Designing a minibinder against CheW

This site asks a binder to satisfy exposed strand backbone and cover small nonpolar side chains while accommodating nearby charges of both signs. It belongs to the purine-binding chemotaxis protein CheW from Haloarculaceae. All structures and binding outcomes here are computer predictions, and none has been measured.

Target sequence: MATAQDSQTQKIEFTLGGQMYCVDVRYVTEVANVRDITPIPGASAHVKGMMDLRGRTTSIIDPKIVFDIEDTGDAESILVFDPAEVDDGAVGWIVNEVTQVAEIDETEVGDALAGSNDAVRGILHRDDEFVIWVDPNGISL

Starting binder, 66 residues: SWITYRELLDEYGLDPVVLGIEEDDMVEIEILAEFLDSRGRRFVLARIEYEEDGEPVERIMKFRIR

Computed backbone of the complex, before any changes:
Amino acid sequence: MATAQDSQTQKIEFTLGGQMYCVDVRYVTEVANVRDITPIPGASAHVKGMMDLRGRTTSIIDPKIVFDIEDTGDAESILVFDPAEVDDGAVGWIVNEVTQVAEIDETEVGDALAGSNDAVRGILHRDDEFVIWVDPNGISL
Amino acid sequence: SWITYRELLDEYGLDPVVLGIEEDDMVEIEILAEFLDSRGRRFVLARIEYEEDGEPVERIMKFRIR
């Protein structure tokens, strides 16, 4: 069953190094503070480690590595995903700032740029900036 | 808008022990989104602001609704 409007879905927007991104809101369970992250020996470079979130061990991915974005040292949060909606289970992304929720008409989303990561669903042009729509399932542990 | 802890629990199922909110404390809630998950269950994503030990606290969390 689609949402109330098949072409429009709500997206939560966030930044990575000053660039605006968004994911479908249905993936998100919470936005949490960054705490001690325990590195996982042998994990992929984009897997920052594990973090305990109220008794649930959550794998933390750094999407800046996947999207080749320089770390600016800005304040960070964890965008925590619903394990039932993401293939890899209990996963979160470390992001800079969660800014807003917006309703997006998916028929107005432009194609991803050539060479974009497979997680990129498309690009929205809004005023003088782009918002890059990404799929949490496009970045594996 | 401000609501009581009891209203938050009754309407959204939020566990006050987990958040450290007293039963009669006021919280400010802003509904950011209302959506259905892949199984058709209804949720809101909300920003919740309250005080914990005199300090302001902000959480953004998903709650199931009826």

The binder's third strand pairs with the target's backbone at T29 and V31. Its first and second strands meet the target's helical V25, and the first also reaches Q10, R26 and V101. Each mutant is made from, and compared with, the incumbent, the best design so far.

Mutant 1. F35Y adds a hydroxyl to a ring on the binder's first strand that rests against the target's V25 and R26. Predicted binding is reduced, and the model finds no dependable docking arrangement. The hydroxyl may be awkward to accommodate here. The starting design remains the incumbent.

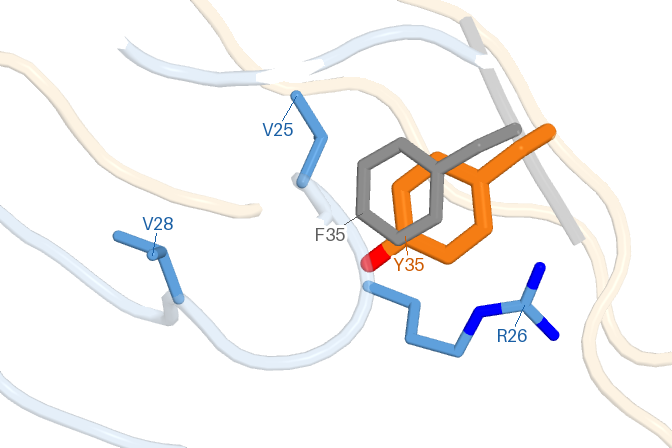
F35Y beside target V25, R26 and V28, with the old side chain gray, the new one orange and target residues blue. Throughout, dashed lines are the polar contacts of just the one model drawn; some don't hold up in repeat predictions, and the text doesn't count them.

Mutant 2. A33G removes the first-strand methyl group that touches the target's Q10 and V25. The mutant comes out far behind in the prediction, its position on the target uncertain. Glycine gives up packing and makes strands more flexible, and either could be responsible.

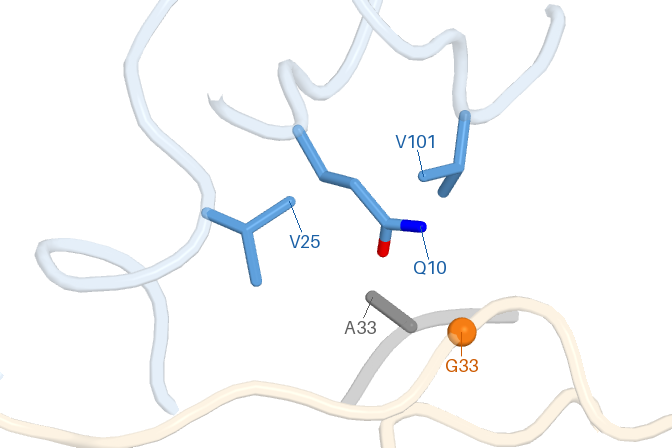
A33G with target Q10, V25 and V101.

Mutant 3. F35R replaces the ring lying on the target's V25 and R26 with a long, positively charged side chain. It is predicted to bind worse, and no reliable complex emerges. Repulsion from R26 is a plausible cause.

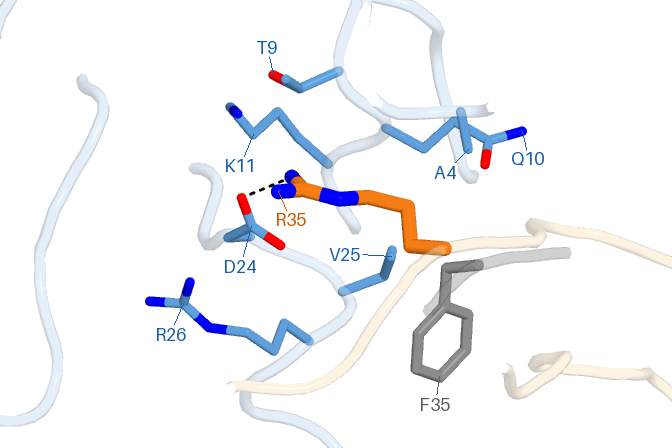
F35R among target residues including Q10, D24, V25 and R26.

Mutant 4. K62P changes a third-strand lysine that lies against the target's T29, shares a backbone hydrogen bond with it and forms a salt bridge with the target's D82. Predicted binding falls sharply, and the docking becomes uncertain. Proline has neither a charge nor a backbone NH, so it probably undermines both the salt bridge and the strand pairing.

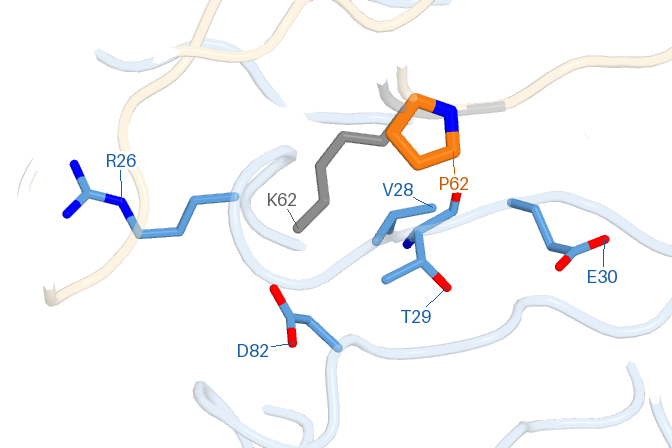
K62P laid onto the earlier design's pose, near target T29, E30 and D82.

Mutant 5. L32I rearranges a first-strand side chain that contacts the target's V101. The substitution is predicted to diminish binding, leaving no trustworthy structure to inspect. Both residues are equally large and nonpolar, which suggests that shape matters.

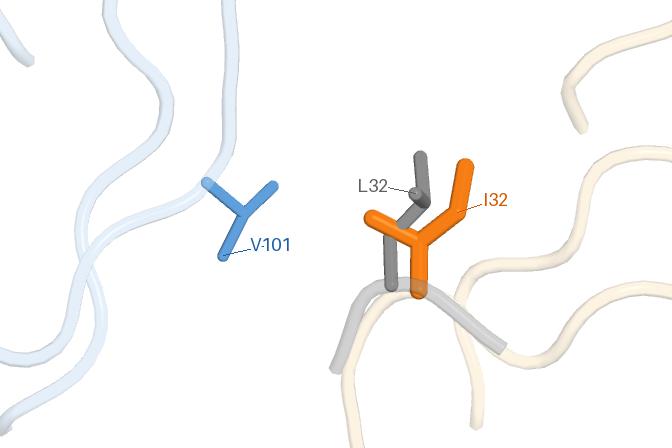
L32I next to target V101.

Mutant 6. L45A shortens the second-strand leucine that presses against the target's V25. This mutant is predicted to bind far worse, and the model cannot place it with assurance. A methyl group probably leaves a gap where leucine reached the valine.

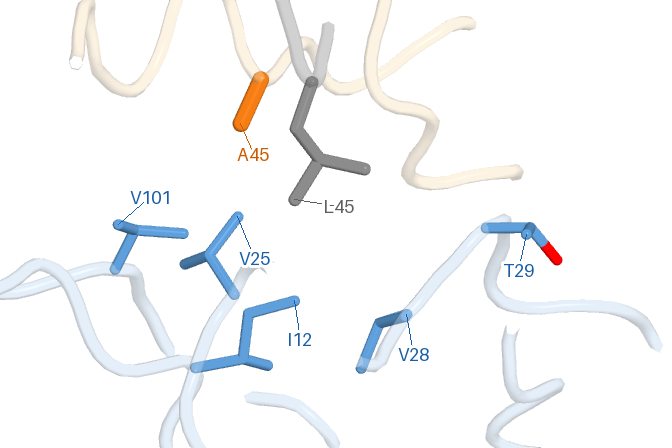
L45A facing target I12, V25, V28, T29 and V101.

Mutant 7. L45I keeps the bulk that meets the target's V25 but moves the branch closer to the binder's backbone. Predicted binding is greatly reduced, again without a settled pose. Nonpolar volume alone is apparently insufficient at this position.

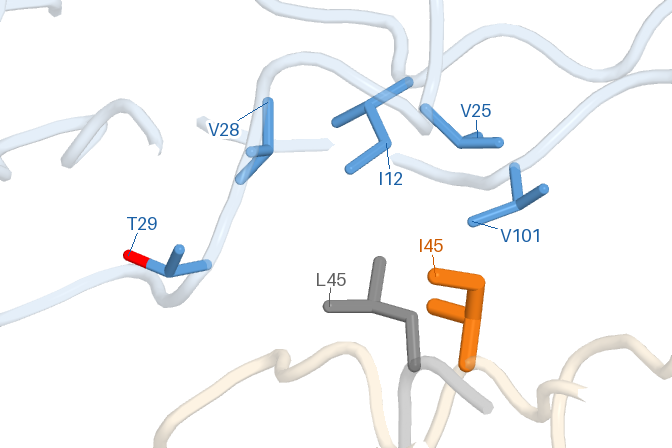
L45I with target V25 and the nearby I12, V28, T29 and V101.

Mutant 8. I60L alters a third-strand residue that both hydrogen-bonds to the backbone of the target's V31 and leans on its side chain. It comes out behind in the prediction, with the docking unresolved. Isoleucine's branch at the beta carbon favors strands, so leucine may support the pairing less well.

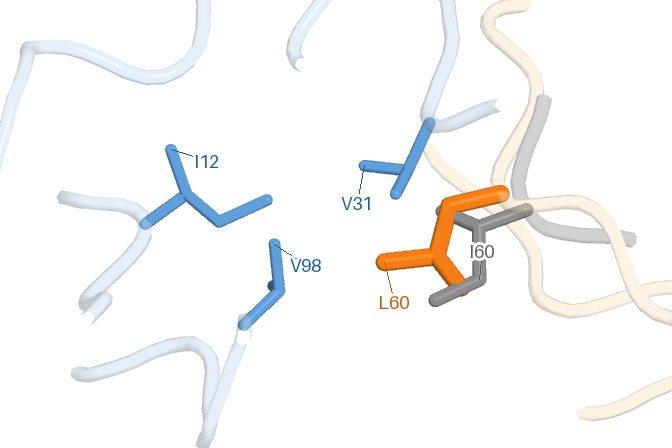
I60L near target I12, V31 and V98.

Mutant 9. A33L enlarges the small binder side chain that meets the target's Q10 and V25. The prediction puts it far behind and offers no convincing complex. Taken with the glycine result, this suggests a space that suits a methyl group and little more.

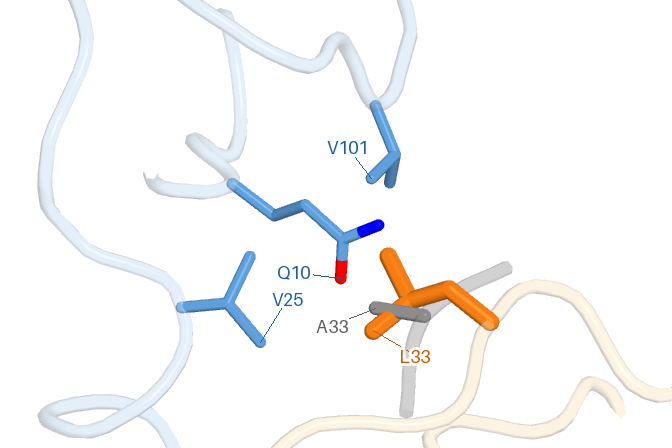
A33L beside target Q10, V25 and V101.

Mutant 10. F35L trades the flat ring against the target's V25 and R26 for a branched aliphatic group. Predicted binding drops steeply, and the binder's placement is doubtful. Leucine may fit poorly here, though the contacts do not explain why it fares worse than charged arginine.

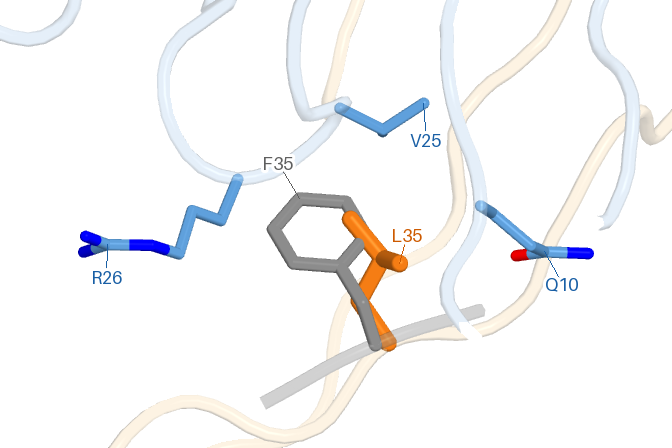
F35L with target Q10, V25 and R26.

Mutant 11. I60Y puts a large aromatic side chain where the binder pairs with and touches the target's V31. The mutant is predicted to bind much worse and yields no credible pose. The ring may be too bulky for closely paired strands.

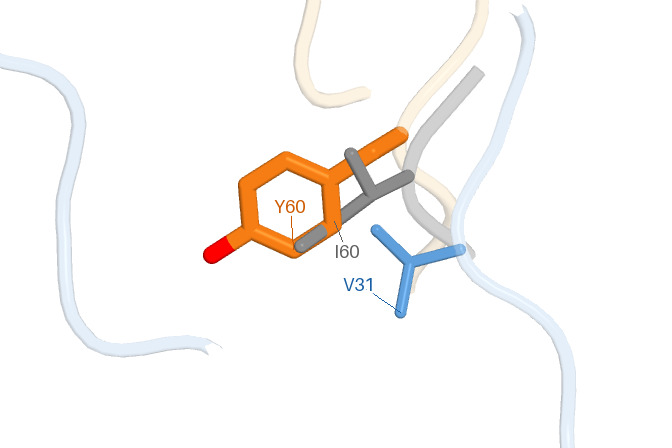
I60Y next to target V31.

Mutant 12. K62I swaps the lysine that contacts the target's T29 and D82 for an uncharged, strand-favoring residue. Predicted binding is strongly reduced, with no clear docking. Isoleucine, unlike proline, keeps its backbone NH, so the lysine side chain and its salt bridge probably matter in their own right.

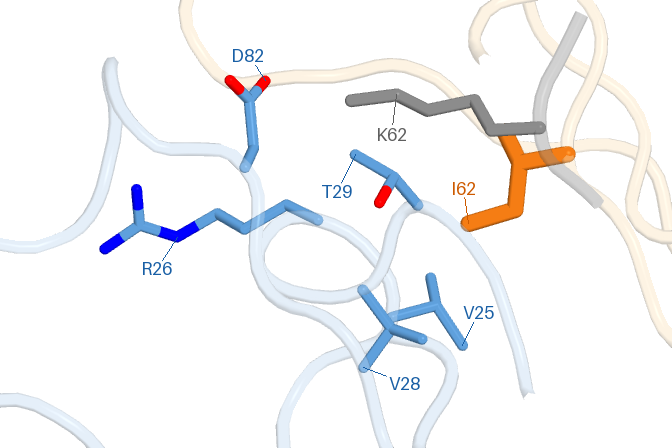
K62I among target residues including T29 and D82.

Mutant 13. L45W replaces the leucine on the target's V25 with the largest aromatic residue. It comes out far behind in the prediction and cannot be positioned reliably. Smaller, reshaped and larger side chains have all lost here, pointing to a snug fit around leucine. The starting design is still the incumbent.

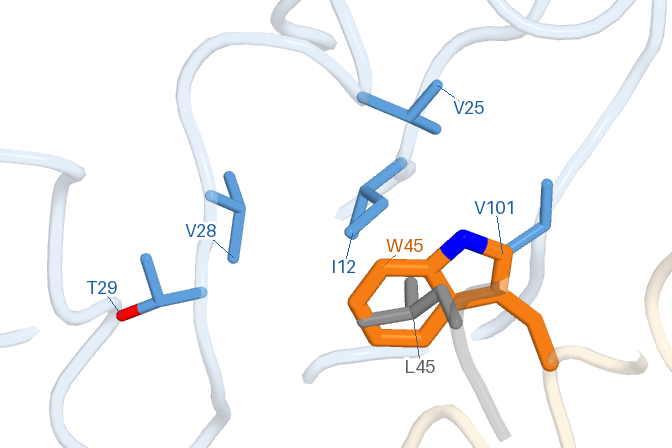
L45W facing target I12, V25, V28, T29 and V101.

Mutant 14. I3M changes a loop residue near the binder's N terminus that has no consistent contact with the target. The substitution is predicted to boost binding greatly, and this mutant becomes the incumbent. Methionine makes no lasting target contact either, so the interface offers no explanation. An effect on the binder's own packing is possible.

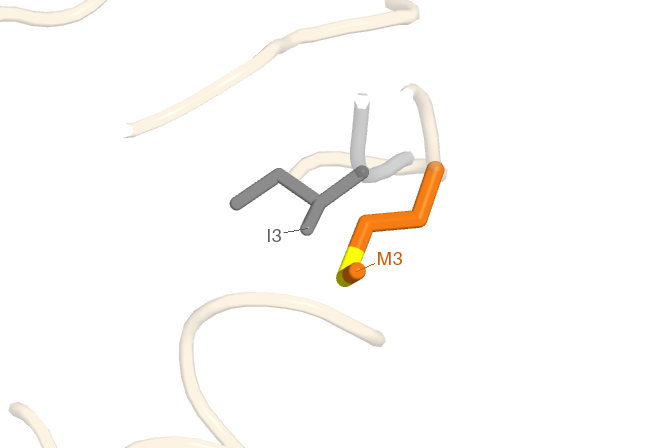
I3M, with no target residue close enough to be drawn.

Mutant 15. L19R, added to I3M, puts a positive charge in a binder loop where leucine only grazes the target's R54. Predicted binding is improved, and the double mutant takes over as incumbent. R19 also just brushes R54, but the neighboring binder residue V18 now rests against the target's E30. A small shift of the loop may account for the gain.

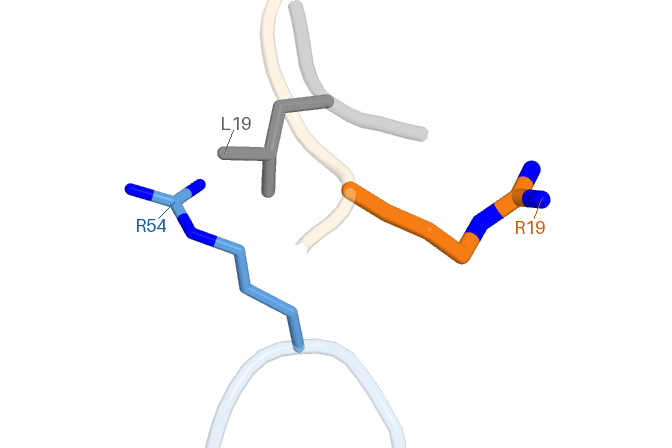
L19R near target R54.

Mutant 16. I60L returns, now on the I3M+L19R incumbent, at the position paired with the target's V31. It is predicted to bind worse. Leucine keeps both the backbone hydrogen bonding and the side-chain contact, and the binder's R19 gains a hydrogen bond to the backbone of target R54. No lost contact explains the decline, but isoleucine's shape and strand preference could.

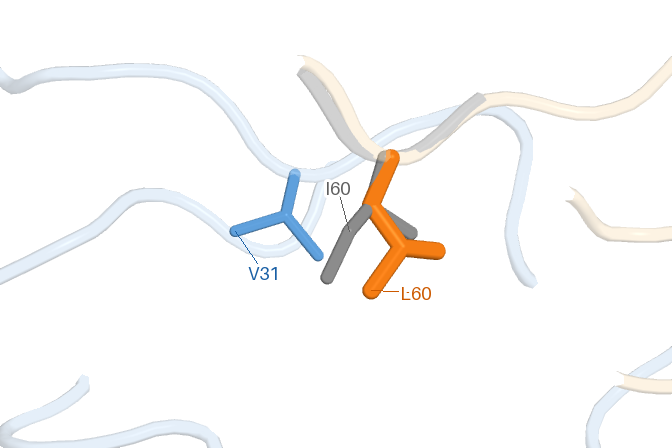
I60L beside target V31.

Mutant 17. I60N places a polar amide where the incumbent's isoleucine sits against the target's V31. Predicted binding is greatly reduced, although the backbone pairing and the contact with V31 persist. Asparagine is a poor strand former and a poor partner for valine, so the chemistry of this contact probably counts for more than its mere presence.

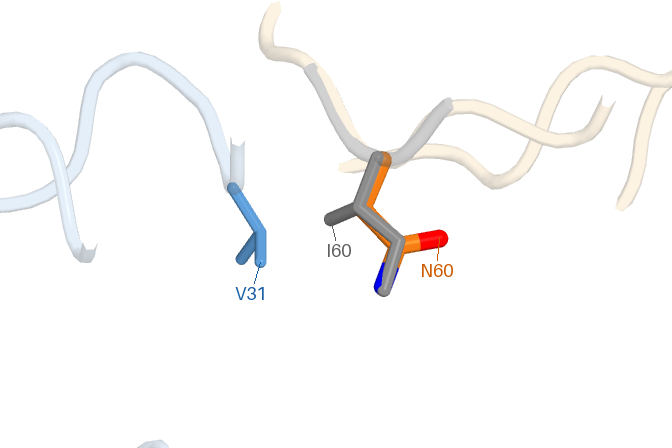
I60N with target V31.

Mutant 18. F35A strips away the binder ring that covers the target's V25 and R26. Predicted binding is essentially unchanged, and the incumbent stays. Alanine hardly reaches V25, but the binder's F43 now lies against both V25 and R26, apparently compensating. Tyrosine, arginine and leucine might have obstructed such a substitute, although they were tested only in the starting design.

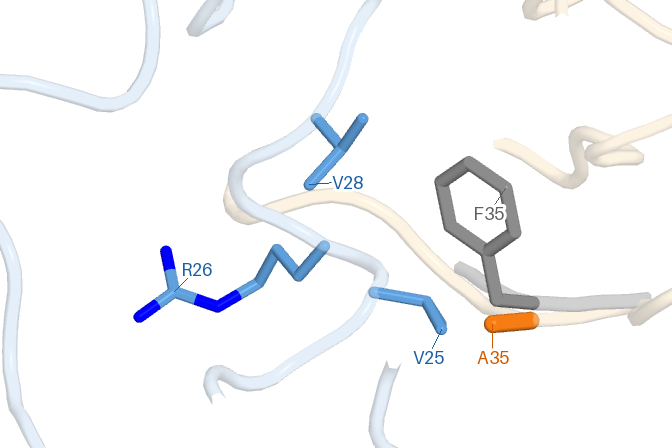
F35A near target V25, R26 and V28.

Mutant 19. L32F introduces a ring where the binder's leucine meets the target's V101. The mutant comes out behind in the prediction and is set aside. Phenylalanine still contacts V101, and the hydrogen bond from binder R19 to the target's R54 backbone appears again. The contacts leave the loss unexplained, but together with L32I it suggests that leucine fits best of the three.

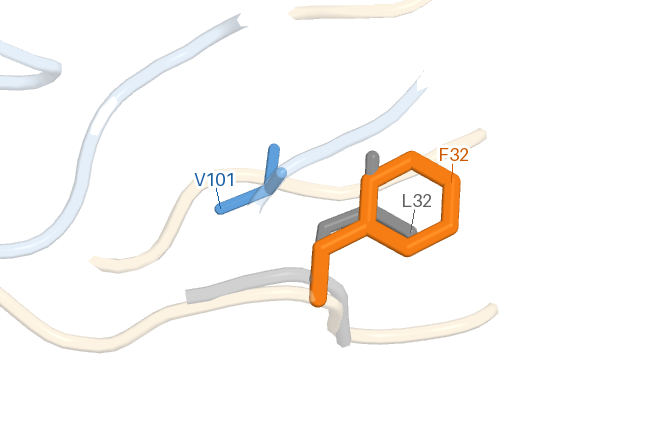
L32F next to target V101.

The best design overall is I3M+L19R, which is predicted to bind far better than the start and has a confidently modelled interface.

Final sequence: SWMTYRELLDEYGLDPVVRGIEEDDMVEIEILAEFLDSRGRRFVLARIEYEEDGEPVERIMKFRIR

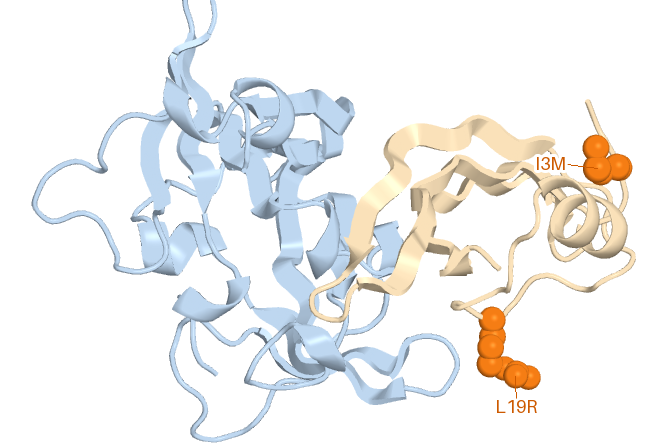
The whole final complex, target pale blue and binder pale orange, with the side chains changed by I3M+L19R as orange spheres.

The predictions favor a binder that pairs a strand with the target's T29 and V31. On that strand, position 60 does best with isoleucine, nonpolar and beta-branched, against V31, and position 62 with a lysine that reaches the target's D82. The final model adds a salt bridge from binder R59 to target E30, and it retains hydrogen bonds from the backbone of binder E34 to target Q10 and from binder S38 to target E85. None of these three was tested by substitution.

The nonpolar contacts appear to need closely matched shapes: leucine at binder position 45 for the target's V25, leucine at 32 for V101, and alanine at 33 beside Q10. The target's V25 and R26 seem to favor an aromatic cover, supplied by binder F35 or, when that is alanine, by F43.

The predictions argue against resizing or rebranching positions 32, 33, 45 and 60, putting asparagine at 60, removing the lysine at 62, and placing tyrosine, arginine or leucine at 35. They favor keeping that central interface intact, together with methionine at 3 and arginine at 19, two loop residues that improve predicted binding with little or no direct contact with the target.